User: The target is UPF0145 protein HZB67_06125.

Target sequence: MIVTTTENIPGHEIKKYVGVVWSSSARAKHLGHDIAAMAKAALVGGELSSYRKMMNEARNDVLQGIIKNAEKIGANAIIGVRLGSTQIMPATVDIFAYGTAVIIEEEKKKK

Starting minibinder: SDDDSVKEKYRKAMEKLAKEFEKVNEKVQEYAEKNPGDDDPESADKIAEILNEAFMRVVEAMNKALQ

Folding the sequences together gives this model.
Amino acid sequence: MIVTTTENIPGHEIKKYVGVVWSSSARAKHLGHDIAAMAKAALVGGELSSYRKMMNEARNDVLQGIIKNAEKIGANAIIGVRLGSTQIMPATVDIFAYGTAVIIEEEKKKK
Amino acid sequence: SDDDSVKEKYRKAMEKLAKEFEKVNEKVQEYAEKNPGDDDPESADKIAEILNEAFMRVVEAMNKALQ
Repeated sequence: MIVTTTENIPGHEIKKYVGVVWSSSARAKHLGHDIAAMAKAALVGGELSSYRKMMNEARNDVLQGIIKNAEKIGANAIIGVRLGSTQIMPATVDIFAYGTAVIIEEEKKKK
Repeated sequence: SDDDSVKEKYRKAMEKLAKEFEKVNEKVQEYAEKNPGDDDPESADKIAEILNEAFMRVVEAMNKALQ
């Protein structure tokens, strides 16, 4: 599935706007105790790599989530995709994504 | 011309959605300040549920308006 931050997809025509899709990280994976322990360890012991890996996994999970949600409503692409985060507690971050689910077709070259 | 109108409708909806998400984030941060449950995973889960329900409500309202 094509996923883009732009309004258009070069070489493709938007046939239908299906709706807005969104997803957030599985919040249980990033519970306050685990995030707090990793953040403190990163500040004192330099374990930034474990924290970054957890945040990258959360980002990938939300992107896969909007892809699945777009598929459920019959879309084959997502345009205008945005990622965001909200710090909900000192050691807890929620990551989310949203975009516009569309149906696209490849443009035929005109001769 | 109808296709251009639908495109502009979705562009405006996405701008409004971003603003509504900012409002939700502010309200969740106010809730978290009034209910300090540092290092309590059940409190973090509860706040995340409130946030996700608010996001869900905003998106549902937006999709209904786009119909």

Expert: All structures and effects on binding here are computed, not measured.

User: The first step changes the binder's V to I at position 6, D to L at 39 and V to Y at 59. V6 rests on target Y17 and V59 on target W22, while D39 has no steady partner. Better binder, worse or equivalent?

Expert: Far worse in the prediction, with no reliable bound structure. Tyrosine may crowd target W22, but the three effects cannot be separated.

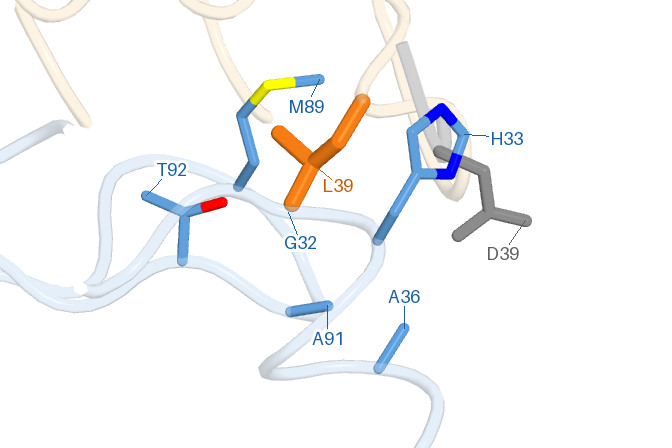
D to L at 39, overlaid on the earlier pose near target H33, M89 and T92, with the old side chain gray, the new orange and target residues blue. These views use one predicted model apiece and draw its polar contacts as dashes; the text counts only contacts that most of the models share.

User: Binder L17 lies against target Y98. Claim: L to Q at position 17 improves on the starting design. Agree or disagree?

Expert: Disagree; predicted binding is much worse, and no convincing complex forms. A polar amide probably suits this hydrophobic contact poorly.

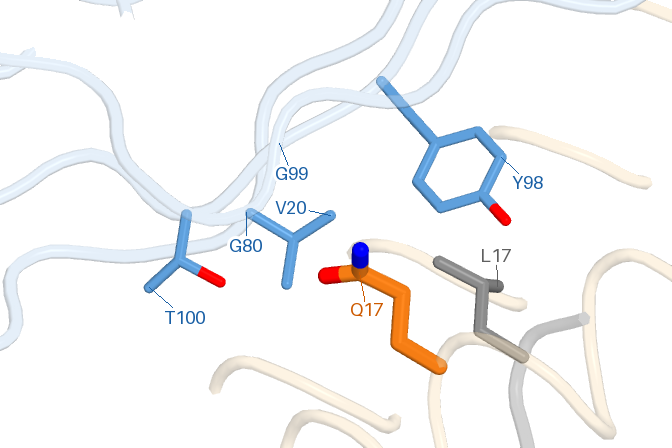
L to Q at 17, near target V20 and Y98.

User: Binder R11 forms a salt bridge with target E7, L51 touches target T86 and D94, and D40 has no stable contact. Explain what R to D at position 11, D to P at 40 and L to I at 51 do together.

Expert: They severely impair predicted binding and leave the placement uncertain. Repulsion between the new aspartate and target E7 is one possible cause.

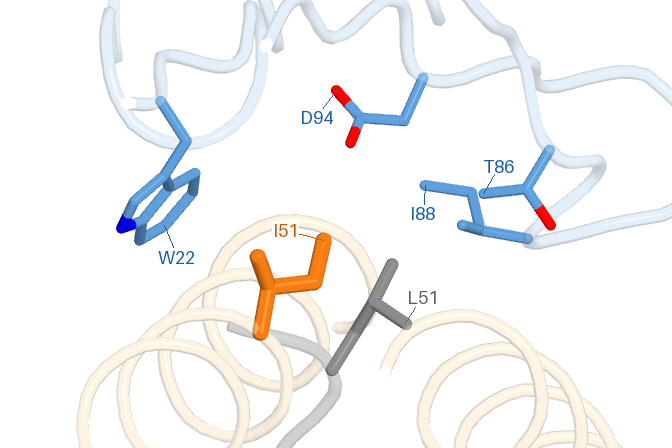
L to I at 51, near target T86, I88 and D94.

User: Evaluate K to V at position 7, D to L at 38 and N to W at 52. K7 touches target Y17, D38 grazes target M89, and N52 hydrogen-bonds to target S24.

Expert: A worse binder, as modelled. Positions 7 and 38 keep their contacts, while the tryptophan meets target W22 and R27. That packing may not repay the lost hydrogen bond, though the other mutations could contribute.

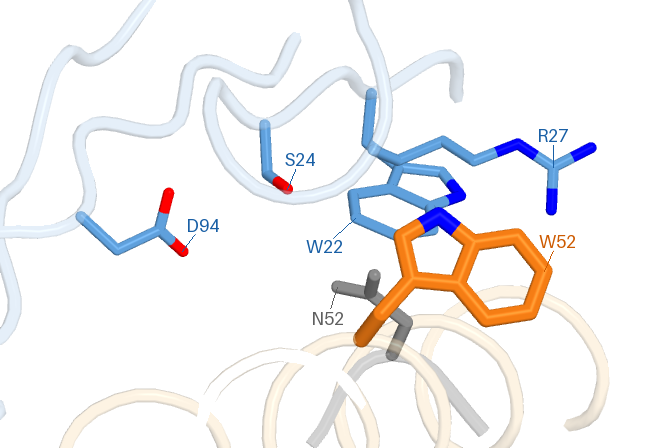
N to W at 52, near target W22, S24 and R27.

User: Claim: L to A at position 51, trimming the side chain that touches target T86 and D94, makes a better binder. Agree?

Expert: Agree, it is predicted to bind better and becomes the current lead. The alanine has no steady contact, but binder N52 gains packing against target W22. Removing a greasy group from beside the target's charged D94 may be what helps.

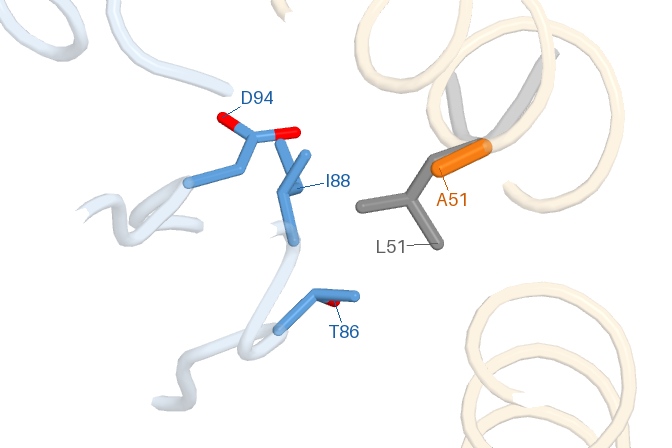
L to A at 51, near target T86, I88 and D94.

User: In this lead, binder E49 packs and forms a salt bridge with target K29. What does E to P at position 49 do?

Expert: It leaves predicted binding about unchanged and is not kept. Those contacts disappear, while binder V28 reaches target I88 and binder D39 reaches target P90, perhaps compensating.

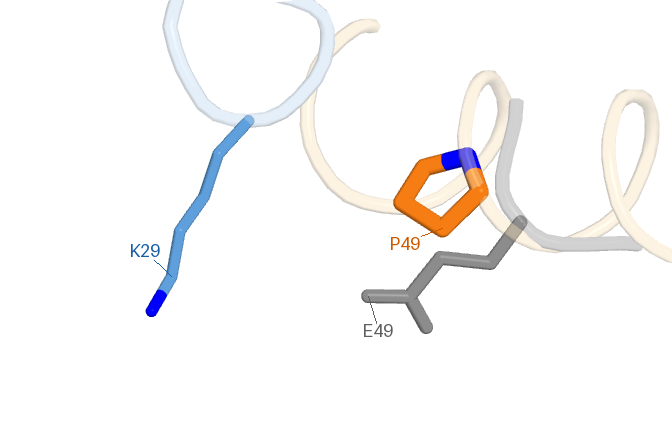
E to P at 49, near target K29.

User: Evaluate V to M at position 59, where the valine sits against target W22.

Expert: Predicted binding is far worse, with no dependable pose. This spot on the second helix seems to need a compact side chain, which also fits the earlier loss involving tyrosine.

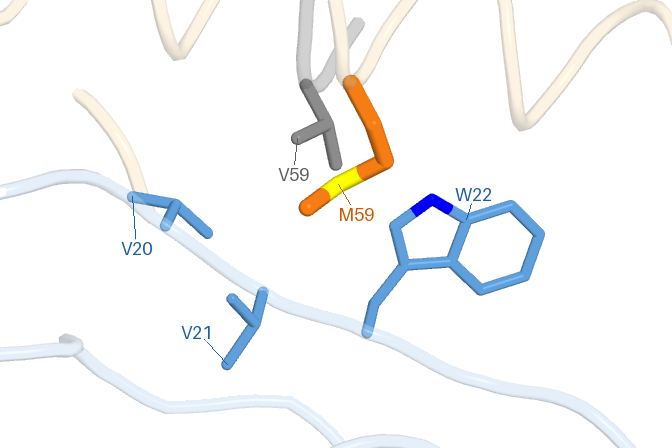
V to M at 59, near target V20, V21 and W22.

User: Binder D45 touches target K29 and hydrogen-bonds to target H33. Binder M62 brushes target V20, whose backbone hydrogen-bonds with binder N63. Claim: D to L at position 45, M to E at 62 and N to V at 63 improve the lead.

Expert: Disagree; modelled binding falls sharply, and the binder has no clear placement. Leucine and valine cannot make those side-chain hydrogen bonds, a plausible cause that this step does not isolate.

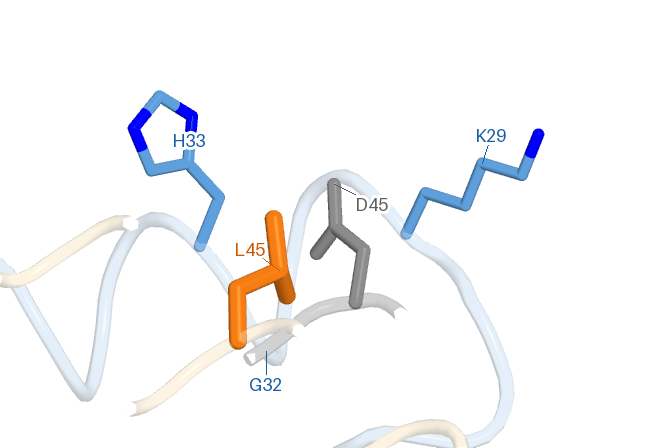
D to L at 45, near target K29, G32 and H33.

User: Explain the effect of E to D at position 15 with M to D at 56. E15 has no regular partner, and M56 leans on target W22.

Expert: They enhance predicted binding, and both join the current lead. Binder D15 forms a salt bridge with target R82. Binder D56 still packs against target W22, adds a hydrogen bond to it and pairs with target R27. Elsewhere, binder N25 gains a hydrogen bond to the backbone of target S85, while binder E49 leaves target K29. Matching acids to the arginines probably helps, though neither mutation can take sole credit.

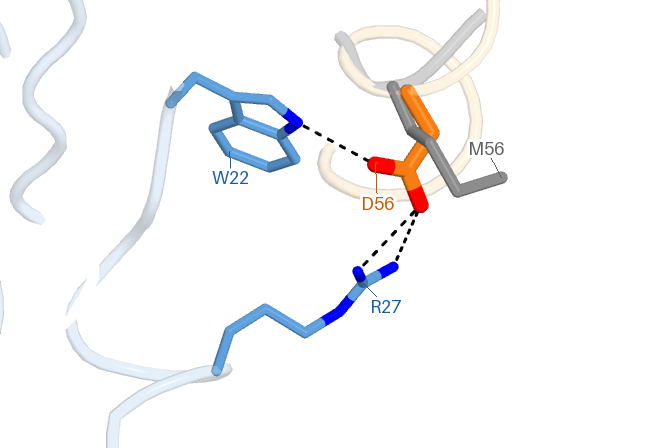
M to D at 56, near target W22 and R27.

User: Evaluate V to W at position 6 with F to Y at 21. V6 contacts target Y17, and F21 nestles against target F96 and Y98.

Expert: A much worse binder by prediction, lacking a trustworthy pose. Either the tryptophan's bulk or a hydroxyl buried among aromatic rings could be responsible.

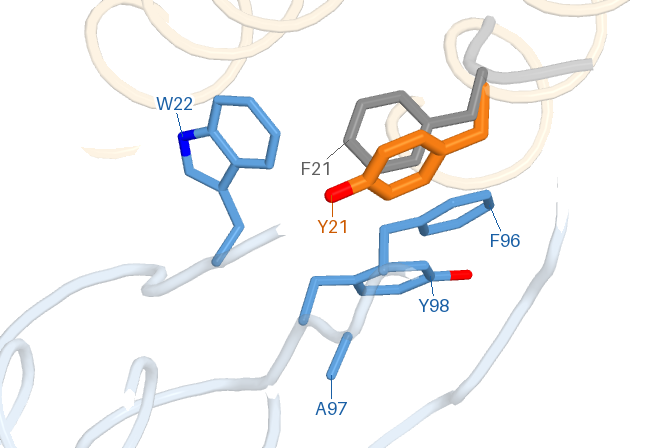
F to Y at 21, near target W22, F96 and Y98.

User: Binder E49 now has a salt bridge to target R27. Claim: E to N at position 49 beats the current lead.

Expert: Disagree; the prediction is about equal, so the lead stays. Asparagine makes no lasting contact, suggesting, as proline does, that a salt bridge from here is dispensable.

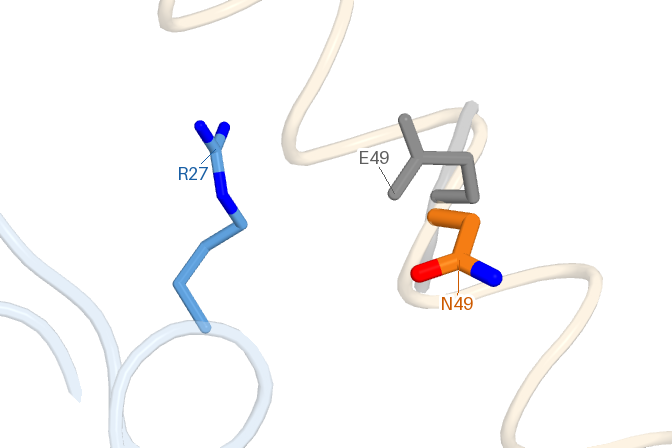
E to N at 49, near target R27.

User: Binder K7 contacts target E7, N8 and Y17, while R11 only skims target E7 and R82. What do K to R at position 7 and R to L at 11 do?

Expert: Computed binding is essentially unchanged, and neither is kept. The arginine touches target Y17 and hydrogen-bonds to the backbone of target E7, which the leucine also contacts. This patch appears to accept alternative interactions.

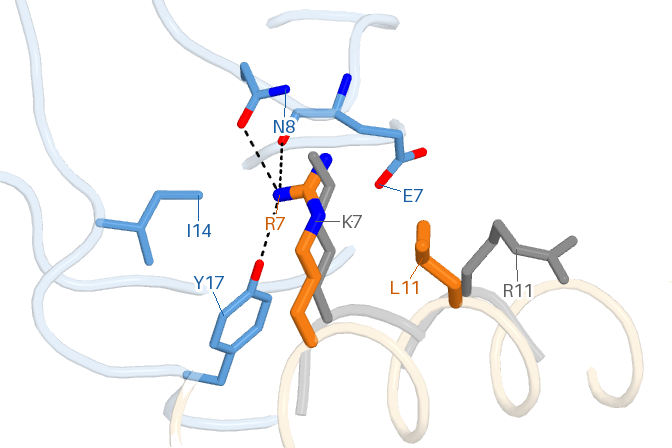
K to R at 7 and R to L at 11, near target E7, N8 and Y17.

User: Evaluate L to W at position 17, replacing the leucine against target Y98.

Expert: It is predicted to be far worse, with no credible docking. Since glutamine also fails, the site probably needs both hydrophobicity and moderate size.

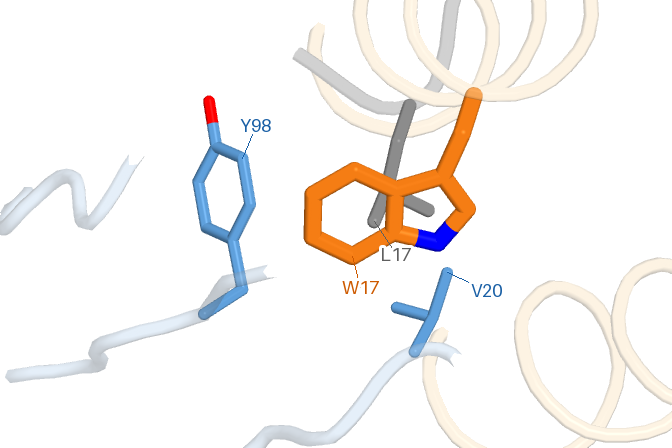
L to W at 17, near target V20 and Y98.

User: Claim: K to R at position 7, M to R at 14 and N to A at 63 improve binding. K7 contacts target E7, N8 and Y17; M14 sits among target V20, R82, Y98 and G99; N63 hydrogen-bonds to target V20.

Expert: Disagree; expected binding is much weaker, and the complex is uncertain. Arginine at 7 is tolerated in an earlier step, so suspicion falls on placing a positive charge beside target R82, losing the backbone hydrogen bond, or both.

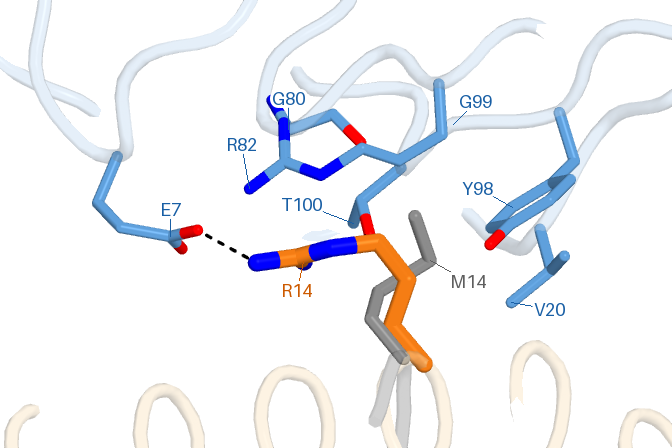
M to R at 14, near target V20, R82, Y98 and G99.

User: Explain what V to T at position 6 does, given the valine's contact with target Y17.

Expert: Predicted binding stays about level, and the lead stands. Threonine keeps that contact, probably because it resembles valine in shape, although binder K7 loses its own packing there.

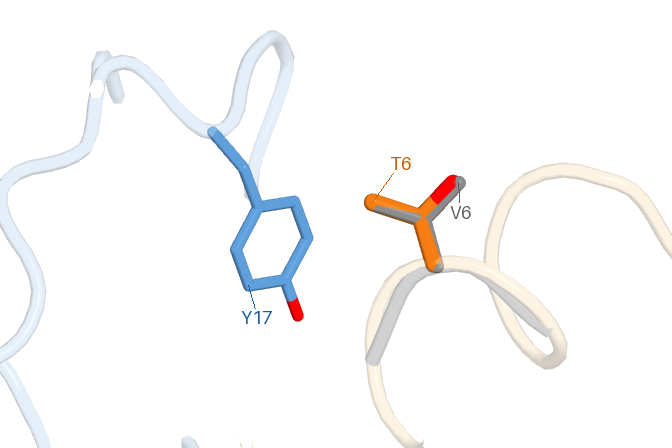
V to T at 6, near target Y17.

User: Evaluate M to E at position 14, A to V at 18 and F to H at 55. M14 contacts target V20, R82, Y98 and G99, A18 grazes target R82 and Y98, and F55 lies against target W22 and F96.

Expert: Far worse in the prediction, with no well-defined pose. Burying a charge at 14 may be costly, as with arginine, but neither charge is tested alone.

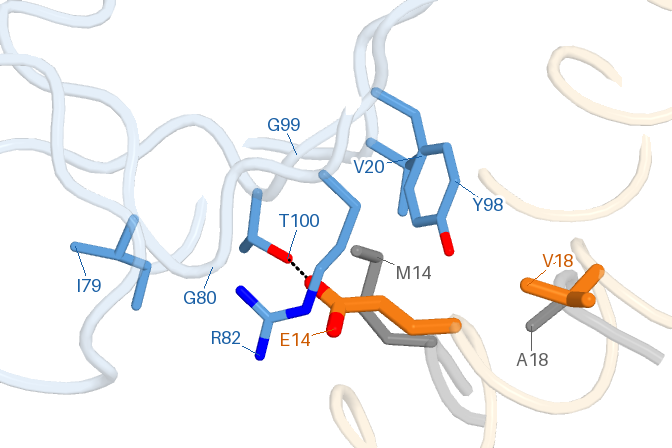
M to E at 14 and A to V at 18, near target V20, R82 and Y98.

User: Binder I47 touches target I88 and M89, A48 just reaches target A26 and I88, and A51 has no steady partner. Claim: I to L at position 47, A to I at 48 and A to K at 51 make a better binder.

Expert: Agree, predicted binding improves, and all three enter the current lead. Binder L47 retains target I88, binder I48 packs against target I88 and D94, and binder K51 touches target T86 and forms a salt bridge with target D94. Isoleucine may fill spare room while lysine supplies the complementary charge that the original leucine lacks. Their separate contributions are unknown.

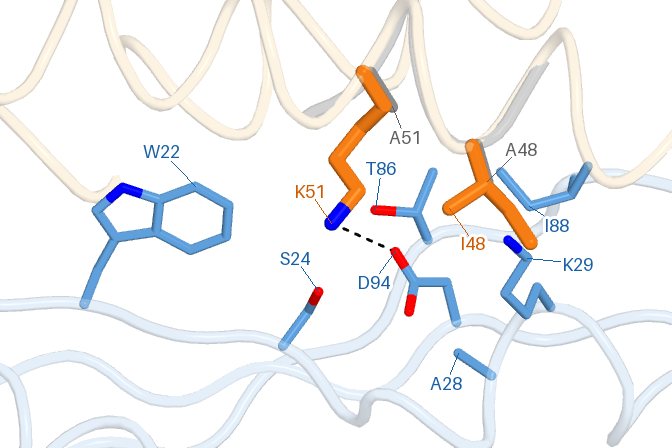
A to I at 48 and A to K at 51, near target T86, I88 and D94.

User: What do D to Q at position 45 and F to H at 55 do? D45 rests on target K29, and F55 on target W22 and F96.

Expert: They impair predicted binding and are dropped. Glutamine scarcely reaches target K29, while histidine keeps both aromatic partners. Its smaller, more polar ring may suit them less, though the weakened contact at 45 could also matter.

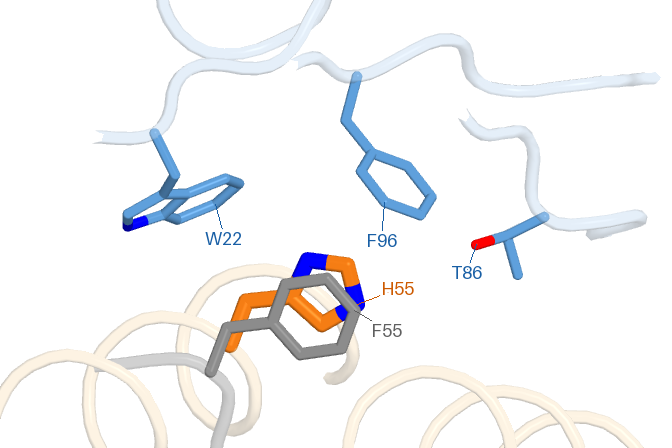
F to H at 55, near target W22, T86 and F96.

User: Which design is best overall, and what does this target want?

Expert: The best carries E to D at position 15, I to L at 47, A to I at 48, L to K at 51 (by way of alanine) and M to D at 56. It is predicted to bind far better than the start, with a confidently modelled interface.

Final sequence: SDDDSVKEKYRKAMDKLAKEFEKVNEKVQEYAEKNPGDDDPESADKLIEIKNEAFDRVVEAMNKALQ

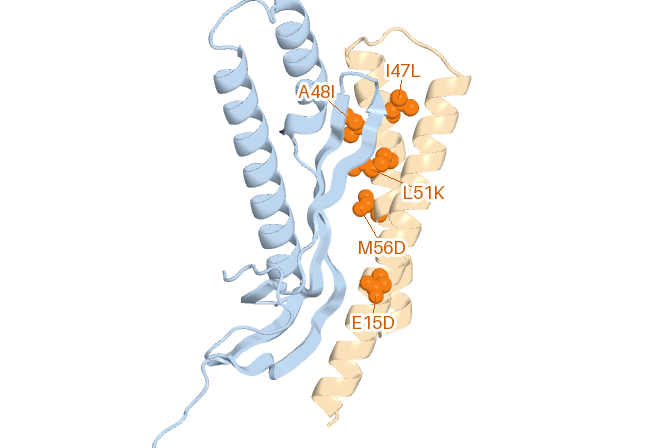
The final complex, with the target pale blue, the binder pale orange and side chains that differ from the start as orange spheres.

The predictions favor a closely fitted hydrophobic face against the target's strands. On the binder's first helix, Y10, M14, a medium-sized L17 and aromatic F21 cover the surface around target Y17, V20, F96 and Y98. On the second, aliphatic L47 and I48 meet target I88, while aromatic F55 and compact V59 meet target W22.

Around that core, they favor complementary polar groups: an acid at binder position 15 for target R82, another at 56 to hydrogen-bond with target W22, and lysine at 51 for target D94, though each gain comes from combined mutations. Binder N25 and N63 supply hydrogen bonds to the target's backbone.

Binder position 49 tolerates change, as do 6, 7 and 11 for some substitutions. The predictions argue against a polar or very bulky residue at 17 and a longer one at 59. Less directly, they discourage charge at 14, more polar rings at 21 and 55, and removing the amide at 63.